# Tuning an antibody against a bacterial plasmid stabilization protein

The surface this antibody covers is mostly helical, with a patch of hydrophobic side chains next to a run of charged ones. It belongs to a bacterial plasmid stabilization protein, and the binder is an Fv, the paired variable domains of a heavy chain (HC) and a light chain (LC).

Target sequence: MNYAFHPEALQEYLDGVSWYAHISPRVAEAFILDAEGAIERILTHPRAWPVLEDDVRRCLLKRFPFAIYYCIEDAAITLYAVMHTSRRPGYWRSRTE

Starting design: VH: EVKLHQSGAELVNPGASVKISCKAPGYILIVFFMEWVKQRPGHGLEWIGEILPALGITNYNEKFKDKATFTADTSSNTAYMQLSSLTSDDSAVYYCAKSYRPYWGQGTTVTVSS VL: DIELTQSPSSMYASLGERVTITCKASQDVDGELNWFQQKPGKSPKTLIYHADNLEDGVPSRFSGSGSGQDYSLIISSLEFEDMGIYYCLQSYSDPLTFGGGTKLELK

Predicted structure:
């Protein structure tokens, strides 16, 4: 199954990577691997997480305080947010239009 | 199957520079560290450093910070390593690799003439 | 820098034999220890990542174990295609460092 980032989700992901890289490259690498692991779990079991609203689902990272929000459309997955868990969900809703 | 593709072998004069390319296939995410590794016959493997192409972030092994320079072109999914002020000690096979997963380049042999 | 000491530096083994290669780190690397195989004239191939995770497409006769400073690569039943040099790599702290290698030859 294929996937793509919404441009704003990709930017959120890159911002997270940049933040952790300023701590150390090893921490940034760990974050990337955790995010890639979450994406892999989404691609392998796209319907394993419950729908939160209007076909949007959420997968938490295992080590880092982030969540990936996504939808399944026409056998493809779009990642709409890479969100720090301290933020309120919903700000990404316009991205699904 | 996925392979990183490196530029071809180089035969160069002492004191010159060489630039090695490493191209990733289009489906590999550019948000990863590209590692650069040196292997001399009988000397094992040495980590030169890494670049994160999407952000241009570089991290050098102190031993190589005055020898190697990393750049990347995200539009072509290509990372580059330039080696400067070449000496015979720089004669080696150089590999690129994605963070110790199965994506190693085929290697680029650099031979510095005596 | 974290020093990795591989043992043995070389060995001979027979087909079907169980082979164990060890890697000792100069400090705790918290399971961030990886194993590669390199056949003559070829680029390295990842076998095991993060101490005990088998990379996709690697035969199940390969396994990894260990924690802290002490790690092992195990080949449960040696096959002819397993000849080559095996390296460990720590990815815990900068600079990343490799073991000196273990040359595995047919007896």
């Amino acid at each position: 199954m294929n996937y793509a980032f919404h441009p704003e989700a990709l930017q959120e992901y890159l911002d997270g990577v940049s933040w952790y890289a300023h701590i150390s490259p090893r921490v940034a690498e760990a974050f990337i691997l955790d995010a890639e692991g979450a994406i892999e779990r989404i691609l392998t079991h796209p319907r394993a997480w419950p729908v939160l609203e209007d076909d949007v689902r959420r997968c938490l990272l295992k080590r880092f305080p982030f969540a990936i929000y996504y939808c399944i459309e026409d056998a493809a997955i779009t990642l709409y947010a890479v969100m720090h868990t301290s933020r309120r969900p919903g700000y990404w809703r316009s991205r699904t239009e | 199957e996925v392979k990183l593709h490196q530029s071809g072998a180089e035969l160069v004069n002492p004191g010159a520079s060489v630039k090695i390319s490493c191209k990733a296939p289009g489906y590999i995410l550019i948000v990863f560290f590209m590692e650069w590794v040196k292997q001399r016959p009988g000397h094992g493997l040495e980590w030169i450093g890494e670049i994160l192409p999407a952000l241009g972030i570089t991290n050098y092994n102190e031993k190589f910070k005055d020898k190697a320079t990393f750049t990347a072109d995200t539009s072509s999914n290509t990372a580059y390593m330039q080696l400067s002020s070449l000496t015979s000690d720089d004669s080696a096979v150089y590999y690129c690799a994605k963070s110790y997963r199965p994506y190693w380049g085929q290697g680029t042999t650099v031979t510095v003439s005596s | 820098d974290i020093e990795l000491t591989q043992s043995p530096s070389s060995m001979y083994a027979s087909l079907g034999e169980r082979v164990t290669i060890t890697c000792k780190a100069s400090q705790d690397v918290d399971g961030e220890l990886n194993w590669f195989q390199q056949k003559p004239g070829k680029s390295p191939k990842t076998l095991i990542y993060h101490a005990d995770n088998l990379e996709d497409g690697v035969p199940s006769r390969f396994s990894g174990s260990g924690s802290g400073q002490d790690y092992s690569l195990i080949i449960s039943s040696l096959e002819f295609e397993d000849m080559g040099i095996y390296y460990c790599l720590q990815s815990y702290s900068d600079p990343l460092t490799f073991g000196g290698g273990t040359k595995l030859e047919l007896k």

Every structure and every effect on binding here comes from a computer prediction, with nothing measured in the lab. Each step mutates the template, meaning the best design so far. Binder residues are marked HC or LC, and numbering runs sequentially along each chain instead of following an antibody scheme.

## Step 1: HC V31P, E50Q, L55F and N59K

Together, HC V31P, E50Q, L55F and N59K score far below the starting design. In the template, HC V31 rests on target Y13 and L14, HC L55 on target L14, V17 and S18, and HC N59 on target P25, while HC E50 forms a salt bridge with target R26. The mutant cannot be placed reliably. Losing the glutamate's charge may matter, but no mutation can be singled out.

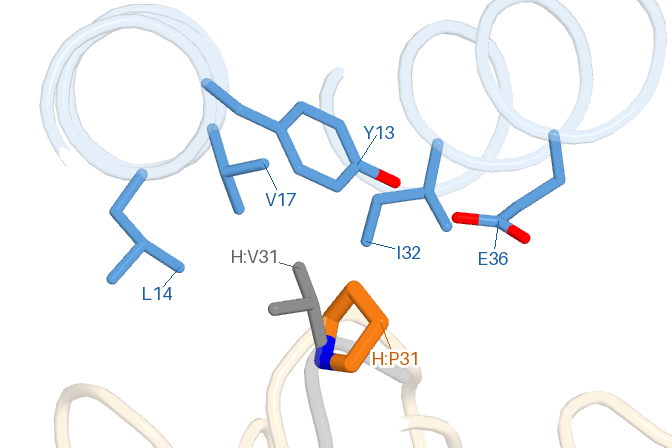
HC V31P near target Y13, L14 and I32, with the old side chain in gray, the new one in orange and target residues in blue. These views use one predicted model apiece and draw its polar contacts as dashes; the description keeps to bonds found in a majority of the models.

## Step 2: HC I57V and Y100H

Pairing HC I57V with Y100H is expected to hurt badly. HC I57 only grazes target A21, and the shorter valine loses that touch. Histidine at HC 100 leans on target L33, as tyrosine does. Packing shifts elsewhere, with HC L52 replacing HC L55 against target V17, but the contacts don't clearly explain so large a drop.

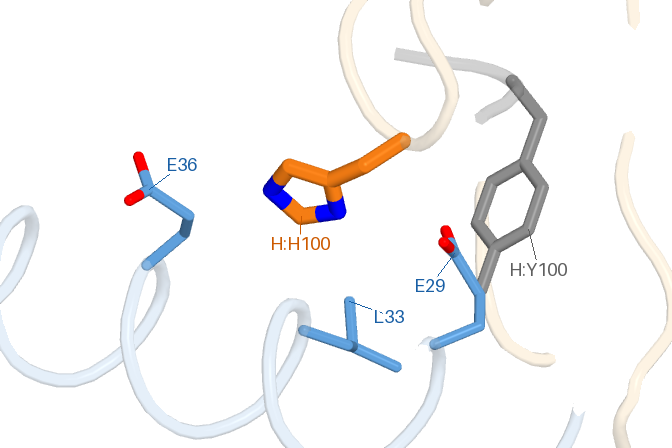
HC Y100H beside target E29, L33 and E36, with the old binder laid onto the new pose.

## Step 3: HC S99R

HC S99R comes out far behind in the prediction. The serine, in CDR-H3, hydrogen-bonds to target E29. Arginine could in principle pair with that glutamate, but this mutant has no dependable pose, so what the larger side chain does is unclear.

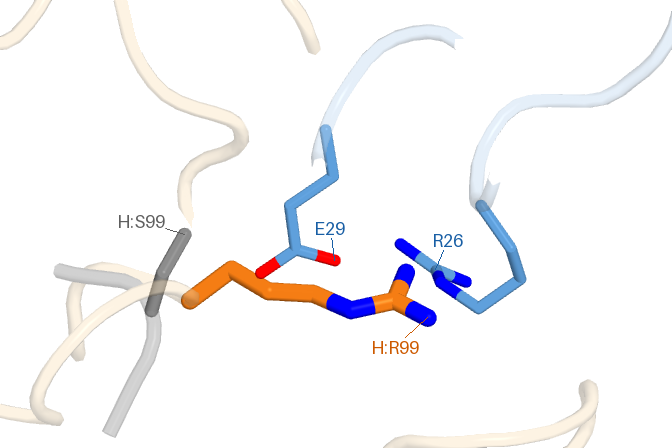
HC S99R near target R26 and E29, with the variant laid onto the earlier design's pose.

## Step 4: HC Y100H and LC V29I

With HC Y100H and LC V29I, the design scores above the template, and both mutations carry forward. The histidine keeps tyrosine's contact with target L33 and also reaches target E36. A small polar ring may suit this border between hydrophobic and acidic surface. LC 29, in CDR-L1, makes no lasting contact before or after. Since step 2 also includes the histidine, the accompanying mutation seems to matter.

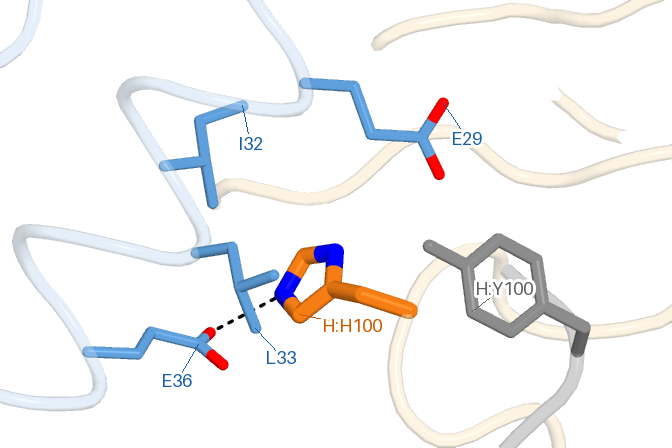
HC Y100H among target E29, I32, L33 and E36, with the old binder laid onto the new pose.

## Step 5: HC H100M and LC D94M

HC H100M plus LC D94M lands far below the new template. The methionines replace the ring lying against target L33 and E36 and the CDR-L3 aspartate paired with target R26. No trustworthy pose emerges. Methionine cannot form a salt bridge, which is a plausible cost, though either mutation could be responsible.

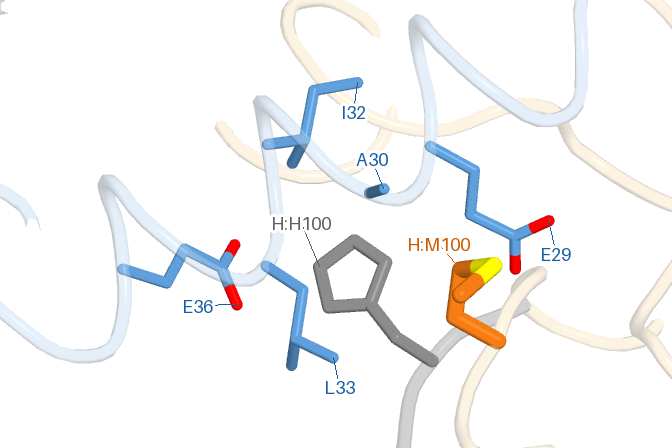
HC H100M near target E29, L33 and E36, with the variant laid onto the earlier design's pose.

## Step 6: HC V31I, A54Y and N59I, with LC D94V

The prediction puts HC V31I, A54Y and N59I with LC D94V far behind. Beforehand, HC V31 touches target Y13, HC N59 touches target P25, and HC A54 has no regular partner. The mutant's placement is uncertain. As in step 5, LC 94 loses the charge that complements target R26, although added bulk on the HC could also contribute.

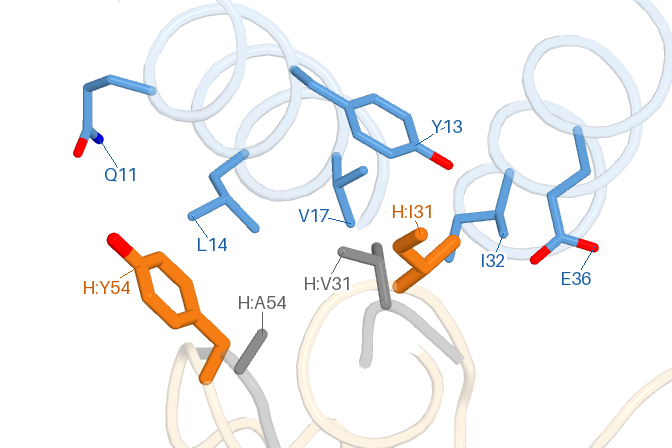
HC V31I and A54Y near target Q11, Y13, L14 and V17, with the variant laid onto the earlier design's pose.

## Step 7: HC L29Y, V31F, L55Y and N59L

Combining HC L29Y, V31F, L55Y and N59L is expected to hurt a great deal. HC L29 has no stable contact, but the other positions already meet target Y13, V17, S18 and P25. Aromatic rings may be too large for this part of the interface. Without a reliable pose, that remains a guess.

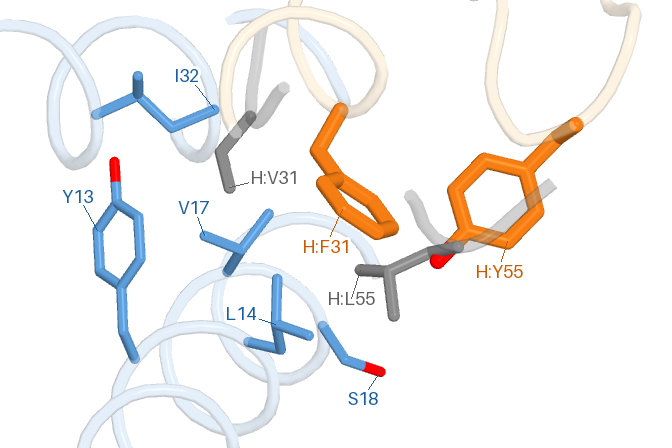
HC V31F and L55Y beside target Y13, L14, V17 and S18.

## Step 8: HC L29S

HC L29S comes out ahead in the prediction and joins the template. Where the CDR-H1 leucine makes no consistent contact, serine hydrogen-bonds to target E36. This lone mutation earns the credit, probably because a hydroxyl gives the carboxylate a partner that leucine cannot supply.

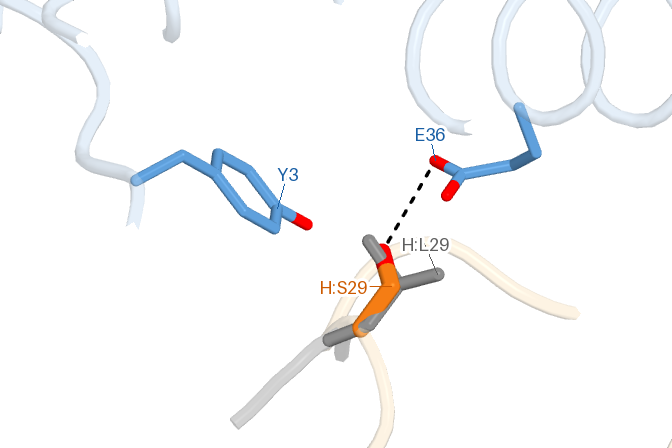
HC L29S with target Y3 and E36.

## Step 9: HC P102G and LC Y92F

HC P102G with LC Y92F scores about level with the template, which stays as it is. Neither residue at HC 102 holds a contact, and either ring at LC 92 merely brushes target R26. Meanwhile, target E36 trades its contacts with HC S29 and H100 for a salt bridge to HC K98, changes that may cancel out.

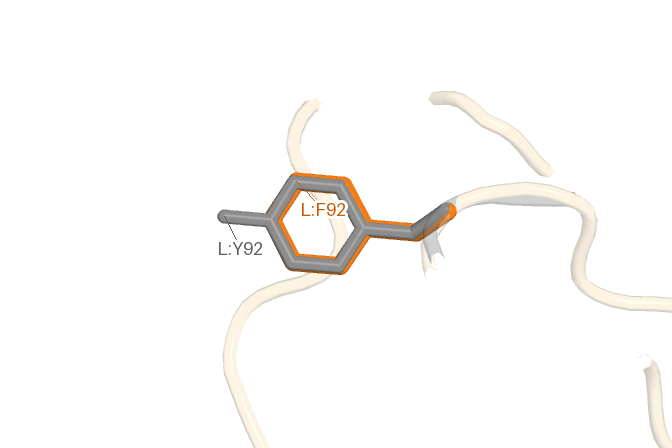
LC Y92F, with no target residue close enough to be drawn.

## Step 10: HC S99R

On the current template, HC S99R comes out far behind in the prediction. This time there is a pose to read: arginine replaces serine's hydrogen bond to target E29 with a salt bridge, but sits near the positive target R26. HC S29 loses target E36, and HC F33 loses target A28 and I32. In this setting, those costs may outweigh both the bridge and new contacts from HC Y27.

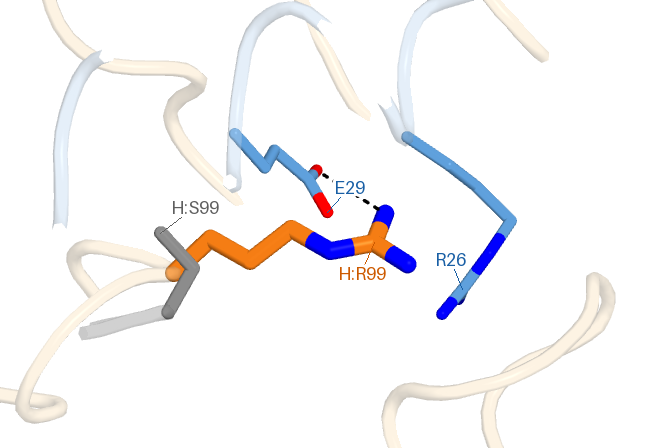
HC S99R beside target R26 and E29.

## Step 11: HC V31A and S99R, with LC E32K and Y49D

The set of HC V31A, HC S99R, LC E32K and LC Y49D is expected to help, and all four enter the template. Alanine at HC 31 keeps target Y13 and I32 but gives up target L14. HC R99 again bridges to target E29 near target R26. LC K32 puts a like charge by target R63, and LC 49, in the framework, stays out of steady contact.

Elsewhere, HC I30 gains packing against target F5 and L10, and HC I57 against target A21, while HC F33, L55 and H100 each lose some. Perhaps the smaller alanine lets the loops settle in a way that accommodates arginine, but the gain belongs to the whole set.

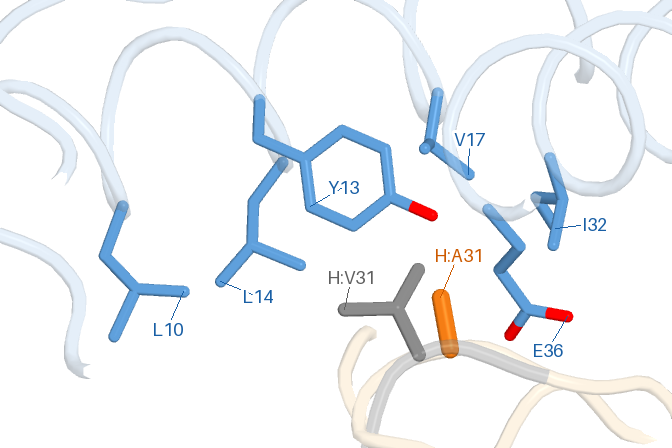
HC V31A among target L10, Y13, L14 and I32.

## Step 12: HC A31I and LC L96E

HC A31I and LC L96E together score far below the template. Locally, both look attractive: isoleucine regains target L14, and glutamate adds a salt bridge to target R26 while preserving leucine's packing there. However, HC I30 loses target F5, and HC H100 loses a hydrogen bond to target E29. The local gains may come at the expense of the neighbors' fit.

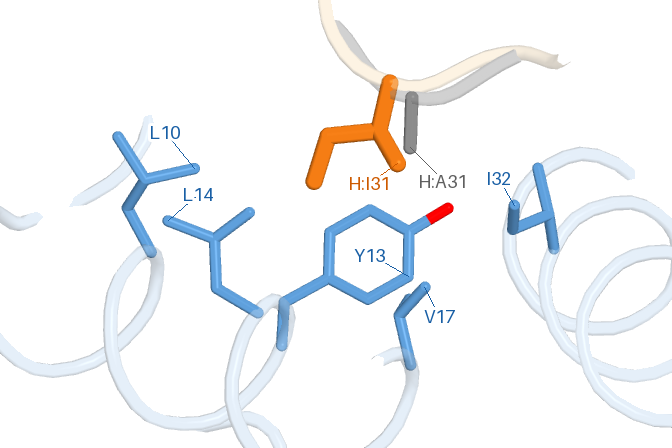
HC A31I among target L10, Y13, L14 and I32.

## Step 13: HC S29N and L55Y

A design carrying HC S29N and L55Y falls far behind in the prediction. Asparagine drops serine's hydrogen bond to target E36. The CDR-H2 tyrosine leaves target V17, lies against target L14 and S18, and hydrogen-bonds to target Q11, D15 and nearby backbone. HC I30 also comes away from target F5 and L10. The new polar contacts apparently cannot make up for these losses.

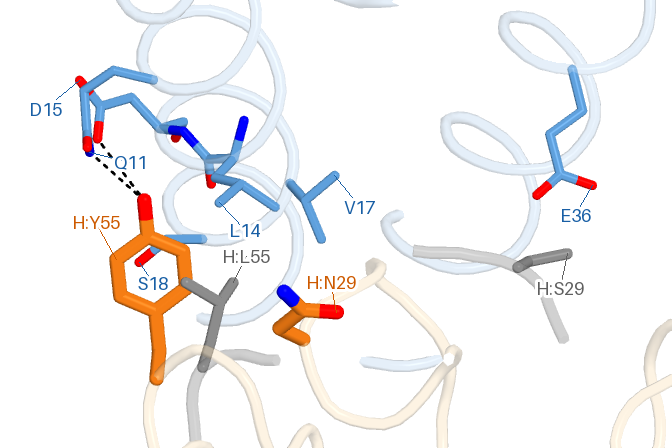
HC L55Y and S29N with target Q11, L14, D15, S18 and E36.

## Step 14: HC F33D

On its own, HC F33D is expected to hurt severely. The CDR-H1 phenylalanine spreads across target P25, A28 and E29, and the mutant has no convincing pose. Aspartate probably fails on both shape and charge, removing a broad packing surface and bringing an acid toward target E29.

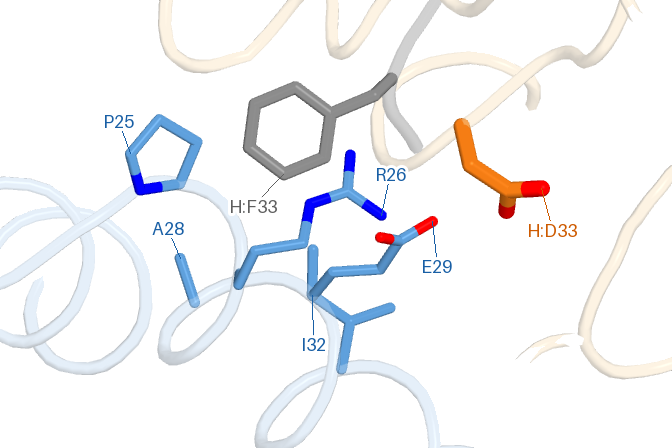
HC F33D near target P25, A28, E29 and I32.

## Step 15: LC S91D

LC S91D leaves the prediction essentially unchanged and is not kept. The CDR-L3 serine just skims target R26, and aspartate ends up near the like-charged target E29 without bridging to the arginine. HC H100 loses its hydrogen bond to target E29 as well. The contacts don't explain why this costs so little.

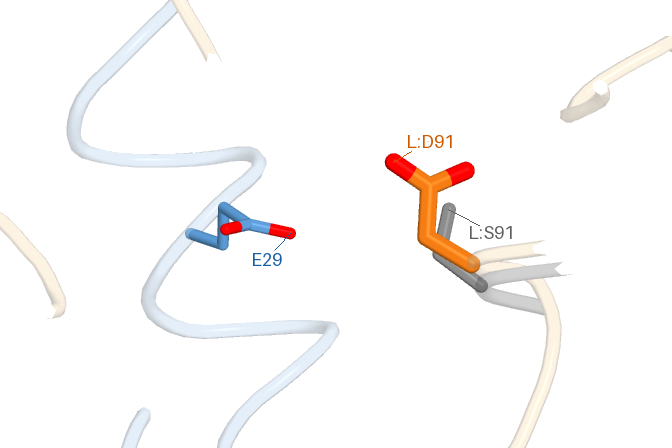
LC S91D beside target E29.

## Step 16: HC E35V

HC E35V scores below the template. Neither side chain is in steady contact with the target, so the effect is probably indirect. HC H100 loses its hydrogen bond and packing with target E29, suggesting that the binder's glutamate helps position CDR-H3.

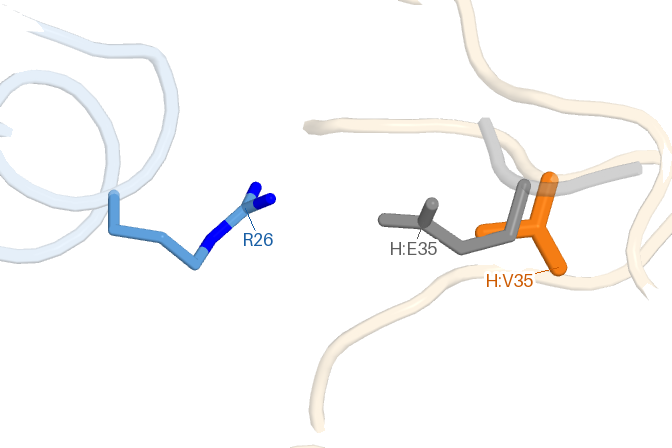
HC E35V with target R26.

## Step 17: LC D94V

LC D94V alone comes out far behind in the prediction. Valine cannot keep aspartate's salt bridge to target R26, and the binder is no longer placed with confidence. This isolates a loss of charge shared with steps 5 and 6, and suggests that the pairing anchors the interface.

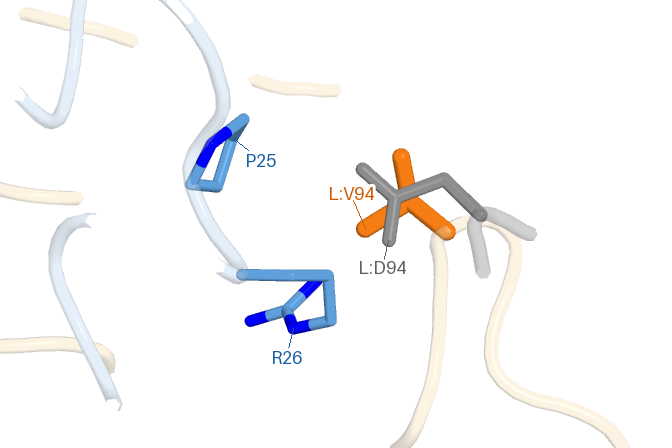
LC D94V near target P25 and R26, with the variant laid onto the earlier design's pose.

## The resulting design

The best design overall is the template from step 11, which scores far above the start and has a confidently predicted interface. It carries HC L29S, V31A, S99R and Y100H, with LC V29I, E32K and Y49D.

Final sequence: VH: EVKLHQSGAELVNPGASVKISCKAPGYISIAFFMEWVKQRPGHGLEWIGEILPALGITNYNEKFKDKATFTADTSSNTAYMQLSSLTSDDSAVYYCAKRHRPYWGQGTTVTVSS VL: DIELTQSPSSMYASLGERVTITCKASQDIDGKLNWFQQKPGKSPKTLIDHADNLEDGVPSRFSGSGSGQDYSLIISSLEFEDMGIYYCLQSYSDPLTFGGGTKLELK

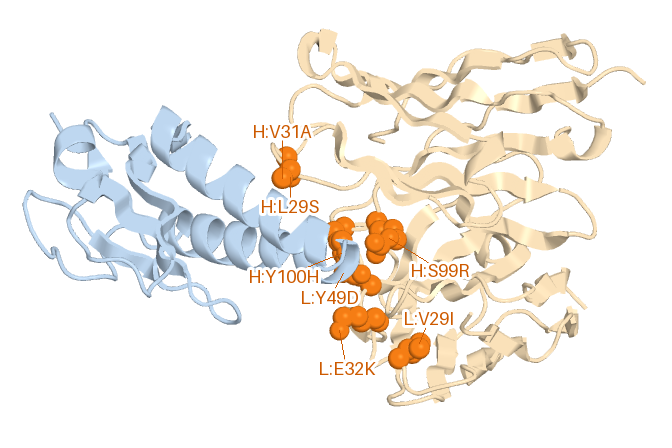
The whole final complex, with the target in pale blue, the binder in pale orange and side chains that differ from the start as orange spheres.

## What this target wants

On the charged part of the site, the predictions favor acids facing target R26, at HC 50 and most clearly at LC 94. They also favor serine at HC 29 to hydrogen-bond with target E36. HC H100 meets target E29 and L33, and HC R101 pairs with target E40. Arginine at HC 99 can bridge to target E29, but comes out ahead only alongside other mutations.

For packing, the favored design keeps an aromatic ring at HC 33 over target P25, A28 and E29. Aliphatic side chains cover the hydrophobic patch: HC I30 on target F5 and L10, a small HC A31 on target Y13 and I32, HC L55 on target V17, and HC I57 on target A21.

The predictions argue against neutralizing LC D94, putting an acid at HC 33, or swapping the supporting HC E35 for a hydrophobic residue. Larger side chains at HC 31 and 55 also call for caution: they appear only in combinations, but every such design scores far below its template, even when the new side chain adds contacts.